The target was a helix-turn-helix domain-containing protein from Actinomycetes, possibly a single domain of it. Its site was a largely helical surface of hydrophobic side chains interspersed with charged ones.

Target sequence: MTMTPATLTIDPEDVRASARDASARPAWLEKVAEYVQRAASEGETVTLTAKQRMLTPEQVAALTGVSRSTISRKIKAGEIHAVKVGNRNRIPFDEYMRWWDQAMGDVVELVRDDLREDLFGTR

Starting minibinder, 74 residues: NEFERKFAALHSQMNAEIAQIRRQAKVLKDKQIHEAETGAADKPFSREAFINFVADQIQDTMYKYEGLLREALQ

The two are predicted to dock like this:
């Protein structure tokens, strides 16, 4: 008998795909049920914790072309939601996507200003 | 740590592409200005039109790499 993994991972795409299929018993749900049933038979407690991928302010700056200090100011202003891990900011990947989709116009203007200076100087 | 490696690889590729766009833009700028000055161009050189053209390429590159990140790292 293969030992059950210490952690069960369910990908969000599998959940979204089964919602489109309207299946009465999606495969991801069966995996959860089997995991819980096996754990209970072994006297184990199951705790369900959702995980999000997290980005640092440096990673968000790199993806967007905006300076890290600008990202930090937007976190402080509440424009980008961040979670504290210790004394450091972490940005959920979904929050990065939300903010980036809304802020693209501002980022493009920063890029244009930088190009103007690089190609032609300040004039 | 597989996410960090994929992120670093995509970040490096994006920066390299943007750097190349900037280098090519400097060369193309000088060529288009010269063509406008010598009468070889169909229309006069516009700084803002050129800046927008280059900025659009950089923006397209940023969206490309954001899309690759979303596909690879769900």
């Amino acid at each position: 008998m293969t030992m059950t993994p210490a952690t069960l991972t369910i990908d969000p795409e599998d959940v979204r795909a089964s919602a489109r299929d309207a299946s009465a018993r999606p495969a991801w749900l069966e995996k959860v049920a089997e995991y819980v049933q096996r754990a209970a038979s072994e006297g184990e407690t199951v705790t369900l914790t959702a995980k999000q991928r997290m980005l640092t302010p440096e990673q968000v700056a790199a993806l967007t072309g905006v300076s890290r200090s600008t990202i930090s100011r937007k976190i402080k202003a509440g424009e980008i939601h961040a979670v504290k891990v210790g004394n450091r900011n972490r940005i959920p990947f979904d929050e990065y996507m939300r903010w980036w989709d809304q802020a693209m116009g501002d980022v493009v203007e920063l890029v244009r200003d930088d190009l103007r200076e690089d190609l032609f100087g300040t004039r | 740590n597989e996410f960090e490696r994929k992120f670093a690889a995509l970040h490096s590729q994006m920066n390299a592409e943007i750097a190349q766009i900037r280098r090519q833009a400097k060369v193309l700028k000088d060529k288009q200005i010269h063509e406008a000055e010598t009468g070889a161009a169909d229309k006069p050189f516009s700084r803002e039109a050129f800046i927008n053209f280059v900025a659009d390429q950089i923006q397209d590159t940023m969206y490309k790499y954001e899309g690759l990140l979303r596909e690879a790292l769900q």

The binder's first helix ran from target L55 and L63 to target L119 and F120, while its second lay along the target's helical stretch from F93 to F120. All structures and binding effects described here were computed, not measured. Each candidate was compared with its parent, the best design up to that point.

## Candidate 1

With E48R and L69A, predicted affinity fell. No reliable pose emerged, so any explanation rests on the parent, where binder E48 paired with target R116 and binder L69 lay against target L63 and F93. Charge repulsion, lost packing or both may have been responsible.

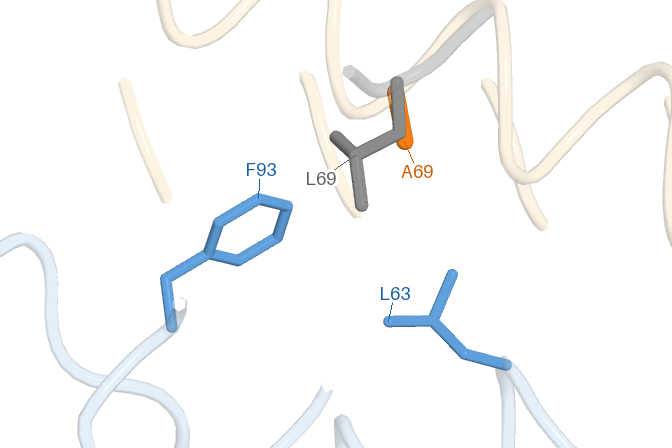
L69A overlaid on the parent's pose, with the old side chain gray, the new one orange, and target L63 and F93 blue. Throughout, dashed lines are the polar contacts of just the one model drawn; the text goes by what most predictions agree on, which may be fewer bonds.

## Candidate 2

R47I, E48F, Q59W and Y63D were together predicted to be harmful, and the binder's placement became uncertain. Phenylalanine could not keep the salt bridge to target R116, and aspartate probably made a poor neighbour for hydrophobic target M104.

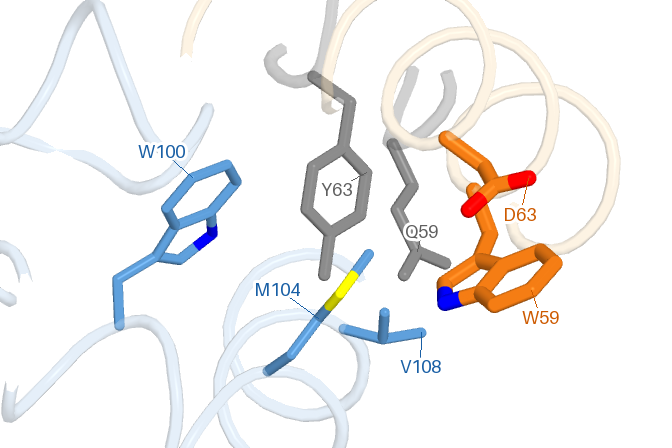
Q59W and Y63D with target W100, M104 and V108.

## Candidate 3

K26A, I33V, Y63I and E66V left predicted affinity about level, and the parent was kept. Alanine gave up the salt bridge to target D118, isoleucine still met target M104, and binder V66 touched target Y96 instead of W100. Either the lost contacts were dispensable or the changes offset one another.

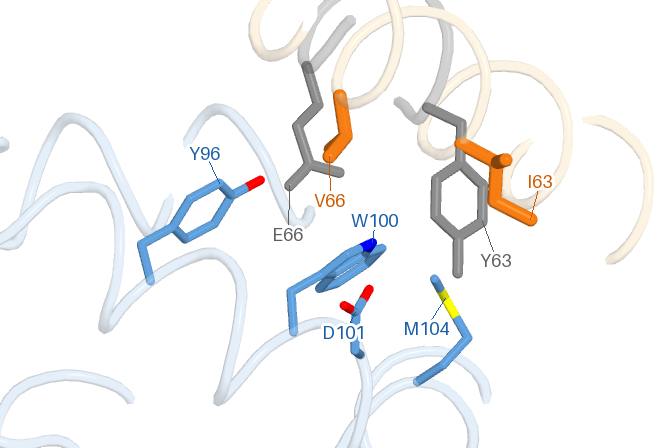
E66V and Y63I among target Y96, W100, D101 and M104.

## Candidate 4

The candidate carrying I51D and L73Y was expected to be a weaker binder, and it had no dependable pose. Binder I51 had nestled among target R112, R116 and F120. Despite the nearby arginines, aspartate may have been unable to replace that nonpolar packing, though the tyrosine could also have mattered.

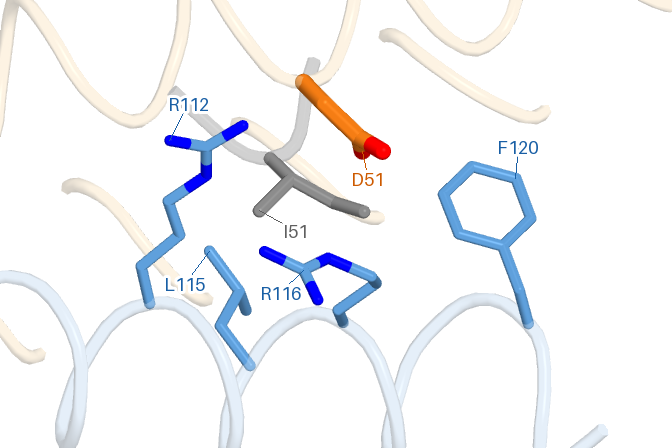
I51D with target R112, L115, R116 and F120.

## Candidate 5

Predicted binding was weaker with R22A and E48D, and the modelled complex was doubtful. Binder R22 had paired with target D114 and D118 while leaning on target L115. Alanine probably reached none of them, and the shorter aspartate may have strained the pairing with target R116.

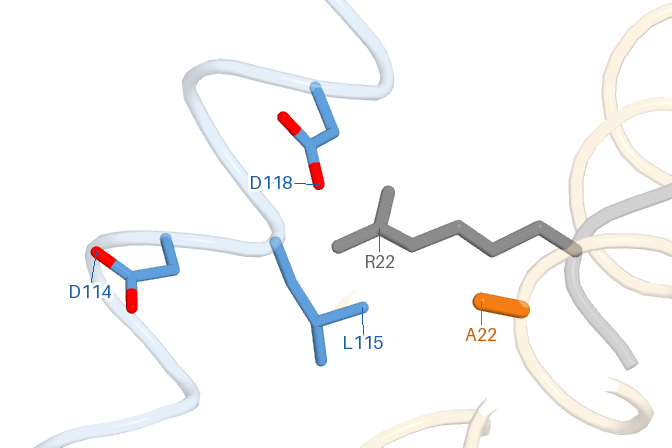
R22A beside target D114, L115 and D118.

## Candidate 6

R5K and R47E were predicted to be harmless, but were not retained. Binder position 5 made no lasting contact, and position 47 rested on target F120 with either charge, suggesting that its aliphatic stem did the work.

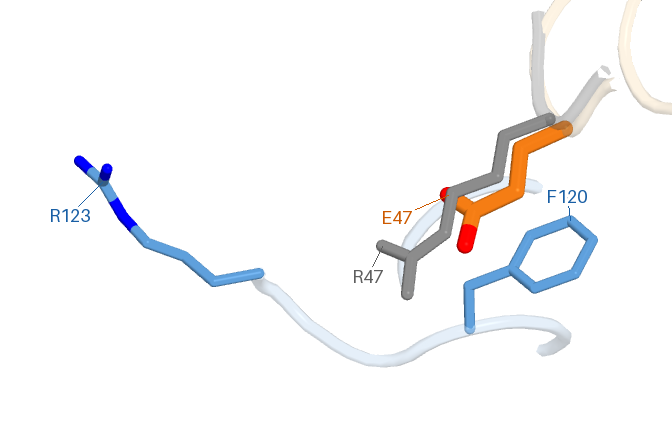
R47E near target F120 and R123.

## Candidate 7

With F50I and I58R, the design was predicted to bind worse and could not be placed reliably. Binder F50 had covered target L119, and binder I58 had met target V111 and L115. A smaller side chain at the first patch and a charge at the second plausibly disrupted hydrophobic packing.

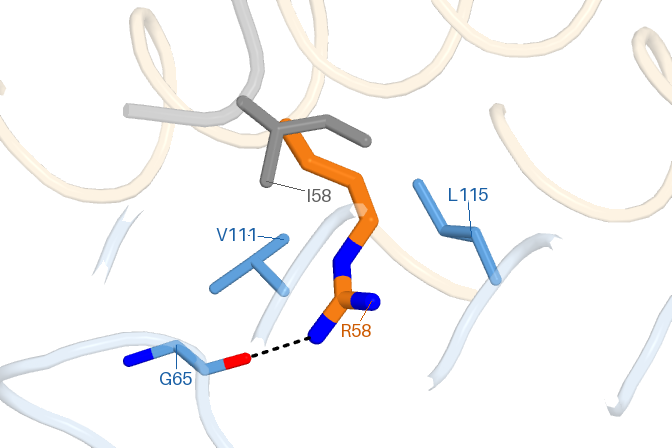
I58R with target G65, V111 and L115.

## Candidate 8

E4D, F7A, K29R and E66H made predicted affinity rise sharply, and this became the parent. The pose shifted. Binder E66 had hydrogen-bonded to target W100 but sat near the like-charged target D101; histidine instead bonded to the backbone of target L63 and touched target T64, W100 and M104.

Binder A7 met target A62, where phenylalanine had lain on target Q59 and L63. Binder R29 kept the lysine's contacts, and binder D4 only grazed the target. Less bulk at position 7 and less repulsion at 66 may have let the helices reseat, but no substitution was tested alone.

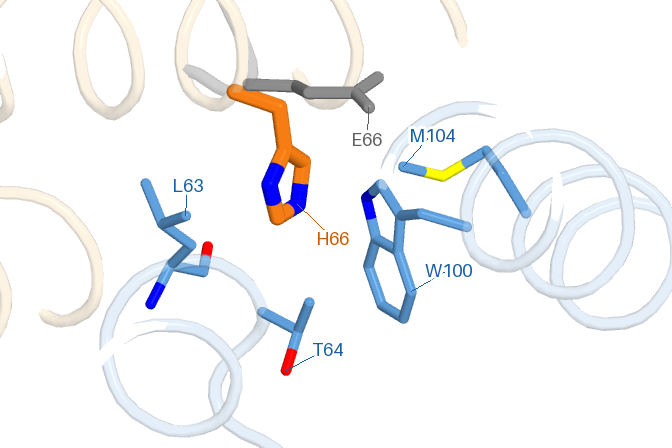
E66H with target L63, T64, W100 and M104, the old binder overlaid on the new pose.

## Candidate 9

R22K and R70M were together predicted to be helpful, and both were carried forward. Lysine kept the contact with target L115 without the arginine's salt bridges. Binder position 70 moved from target Y96 and M97 to target L63 and F93, a hydrophobic pair that probably suited methionine. Nearby, binder H66 switched its hydrogen bond to target Y96, and binder Y63 gained contact with target W100.

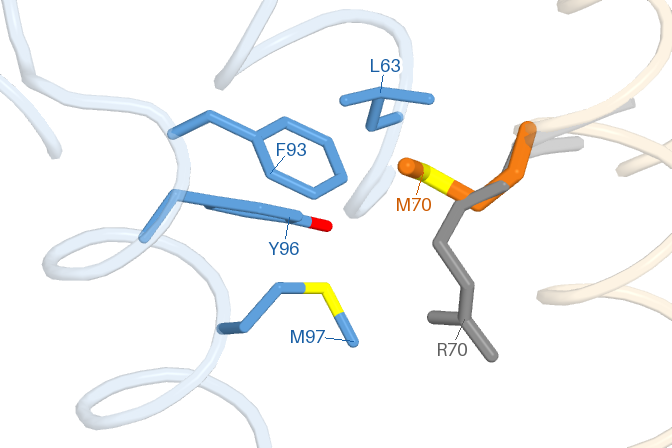
R70M among target L63, F93, Y96 and M97.

## Candidate 10

After H66M and M70Y, predicted affinity fell steeply. Binder M66 still touched target W100 but lost target M97 and the hydrogen bond to target Y96. Binder Y70 kept target F93 but not L63. Each side chain thus seemed to do only part of its predecessor's job.

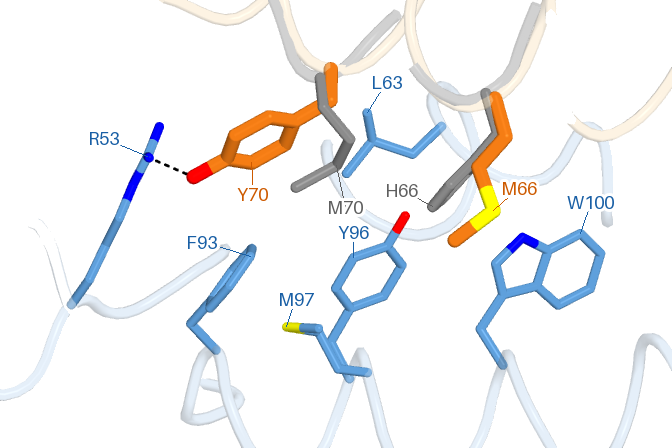
H66M and M70Y with target L63, F93, Y96, M97 and W100.

## Candidate 11

H11W, E48Q, N52D and Q74Y gave weaker predicted binding. Binder H11 had hydrogen-bonded to the backbone of target A62, L63 and G65, whereas tryptophan kept only the bond to A62. The salt bridge to target R116 also disappeared. A new one from binder D52 to target R112, and tyrosine packing against target R53, apparently did not compensate.

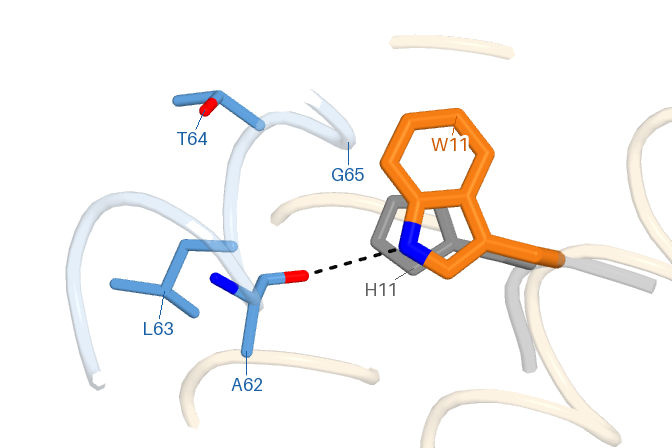
H11W beside target A62, L63, T64 and G65.

## Candidate 12

The combination of K26Y, I51W, Q59L and H66L was predicted to bind far worse, with no trustworthy pose. Tryptophan may have crowded the space among target R112, R116 and F120, and leucine at binder position 66 could not hydrogen-bond to target Y96.

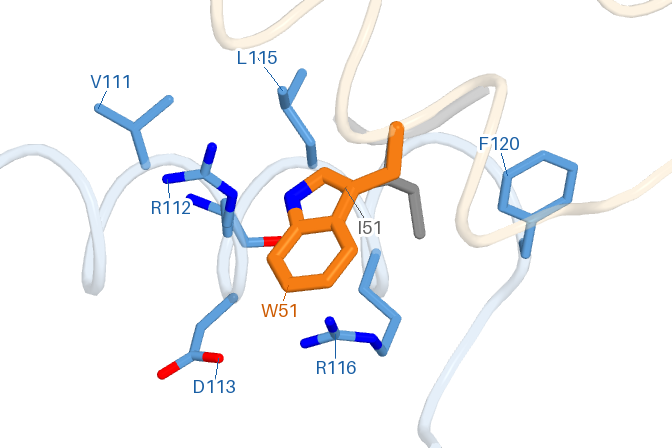
I51W overlaid on the parent's pose, near target R112, L115, R116 and F120.

## Candidate 13

D4K, A9E, R47K and Q59K were predicted to be harmless, and the parent stayed. Binder K47 and K59 preserved the packing on target F120 and V108, respectively, while binder E9 stayed off the interface. A new salt bridge from binder K4 to target E58 brought no evident net gain.

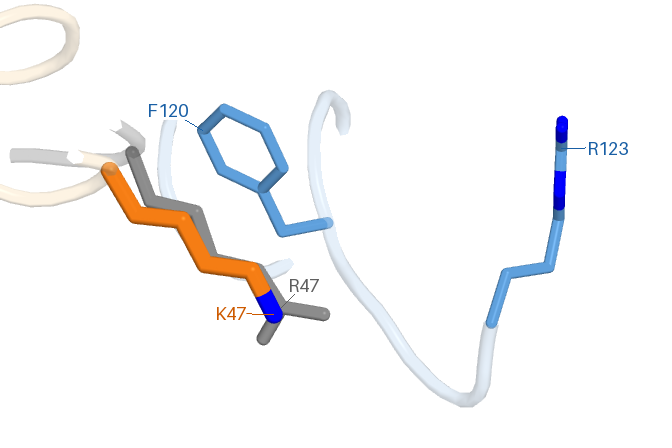
R47K near target F120 and R123.

## Candidate 14

With V54P and I58L, predicted binding was much weaker. Both positions kept their target partners, so their own contacts did not explain the drop. Proline probably distorted the second helix, consistent with binder I51 losing target R112 and binder M62 losing target M104, although leucine's different shape may have contributed.

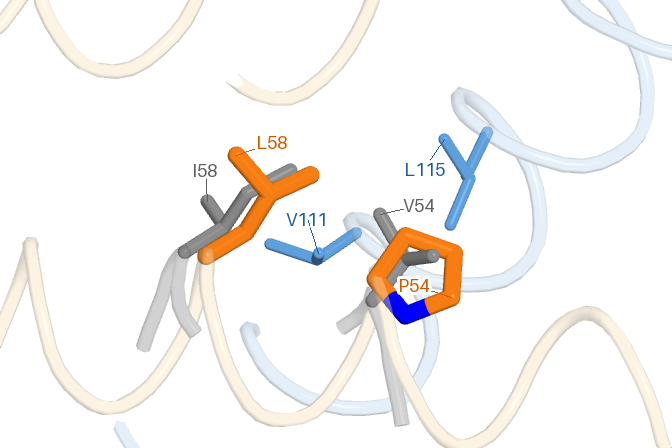
I58L and V54P against target V111 and L115.

## Candidate 15

H11N, K26H, D56E and Y63V were predicted to be very harmful as a set. Binder N11 lost the histidine's hold on the target backbone, and the first helix shed packing on target A62 and L63. Binder V63 no longer reached target M104, and binder H26 replaced the salt bridge to target D118 with a hydrogen bond. These losses probably added up.

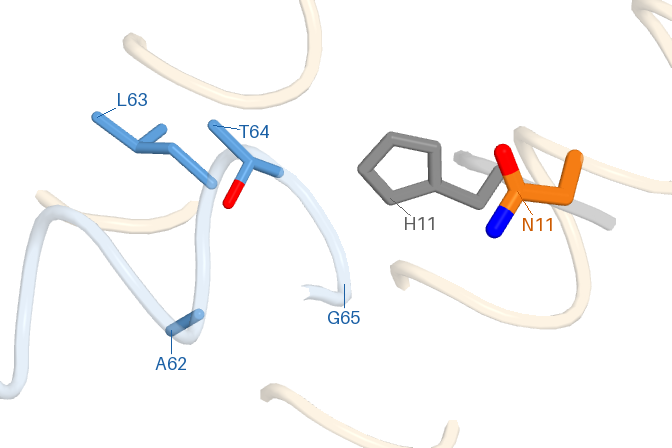
H11N with target A62, L63, T64 and G65.

## Candidate 16

The design with D4R, I33Q, R47M and M70R was expected to be a weaker binder. In a shifted pose, binder R70 paired with target D101 and left target L63 and F93. Binder R4 paired with target D11 and E13 but approached the positive target R53, while binder F3 and A7 lost their packing. The new salt bridges seemed a poor trade for hydrophobic contact.

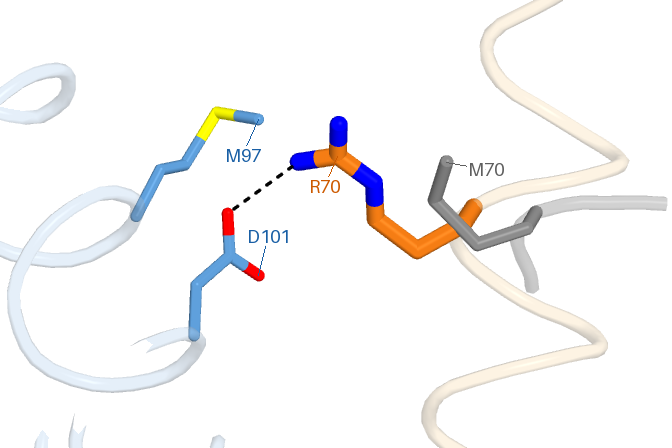
M70R with target M97 and D101, the old binder overlaid on the new pose.

## Candidate 17

Predicted affinity fell with H11N and F45Y. Tyrosine preserved the contact with target F120, whereas asparagine merely brushed target A62. The missing backbone hydrogen bonds were the likelier cause, in keeping with the other candidates that replaced binder H11.

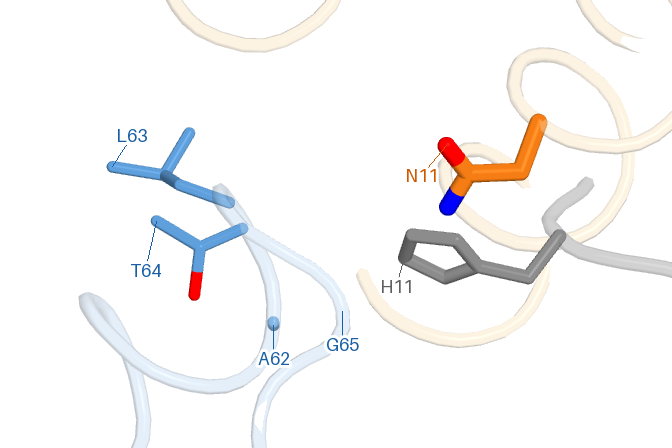
H11N alongside target A62 through G65.

## Candidate 18

H11N, I51Q, M62L and H66L made predicted binding far weaker and left the pose unresolved. Both hydrogen-bonding histidines were gone, a polar group replaced the isoleucine against target F120, and leucine replaced the methionine on target M104 and V107. Their separate effects could not be distinguished.

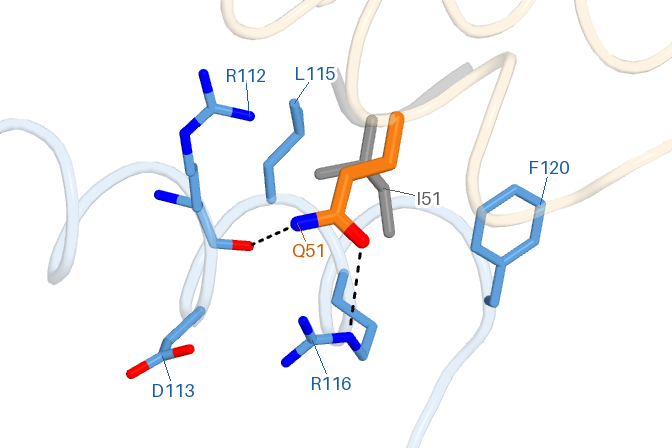
I51Q among target R112, L115, R116 and F120.

## The best design and what the predictions favored

Candidate 9 was best overall, and was predicted to bind far better than the start. It carried E4D, F7A, R22K, K29R, E66H and R70M, and its interface was modelled with confidence.

Final sequence: NEFDRKAAALHSQMNAEIAQIKRQAKVLRDKQIHEAETGAADKPFSREAFINFVADQIQDTMYKYHGLLMEALQ

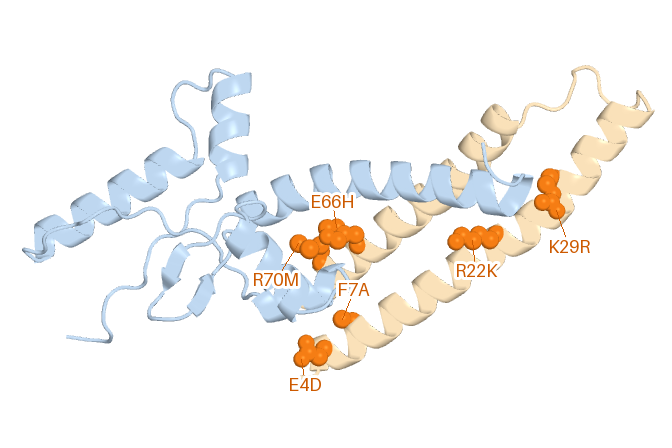
The whole final complex, with the target pale blue, the binder pale orange and side chains that differ from the start as orange spheres.

At one end of the site, the predictions favored histidine at binder positions 11 and 66, combining packing with hydrogen bonds to the backbone around target L63 and to target Y96. They also favored methionine at binder 70 against target L63 and F93, with binder F3, a small A7 and L69 packed nearby.

Along the second helix, they favored hydrophobic binder F50, I51, V54, I58, M62 and Y63 against the target stretch from W100 to F120. Around that strip, the best design kept a long side chain at binder 22 on target L115, binder R29 bonded to the backbone of target L119, and binder E48 paired with target R116. Binder position 47 tolerated either charge.

The changes to avoid were charge in the hydrophobic strip, polar or oversized residues at binder 51, proline within the helix, and replacement of either histidine. Added salt bridges did not rescue designs that had lost packing. Because substitutions always came in groups, these preferences for individual positions remain inferences.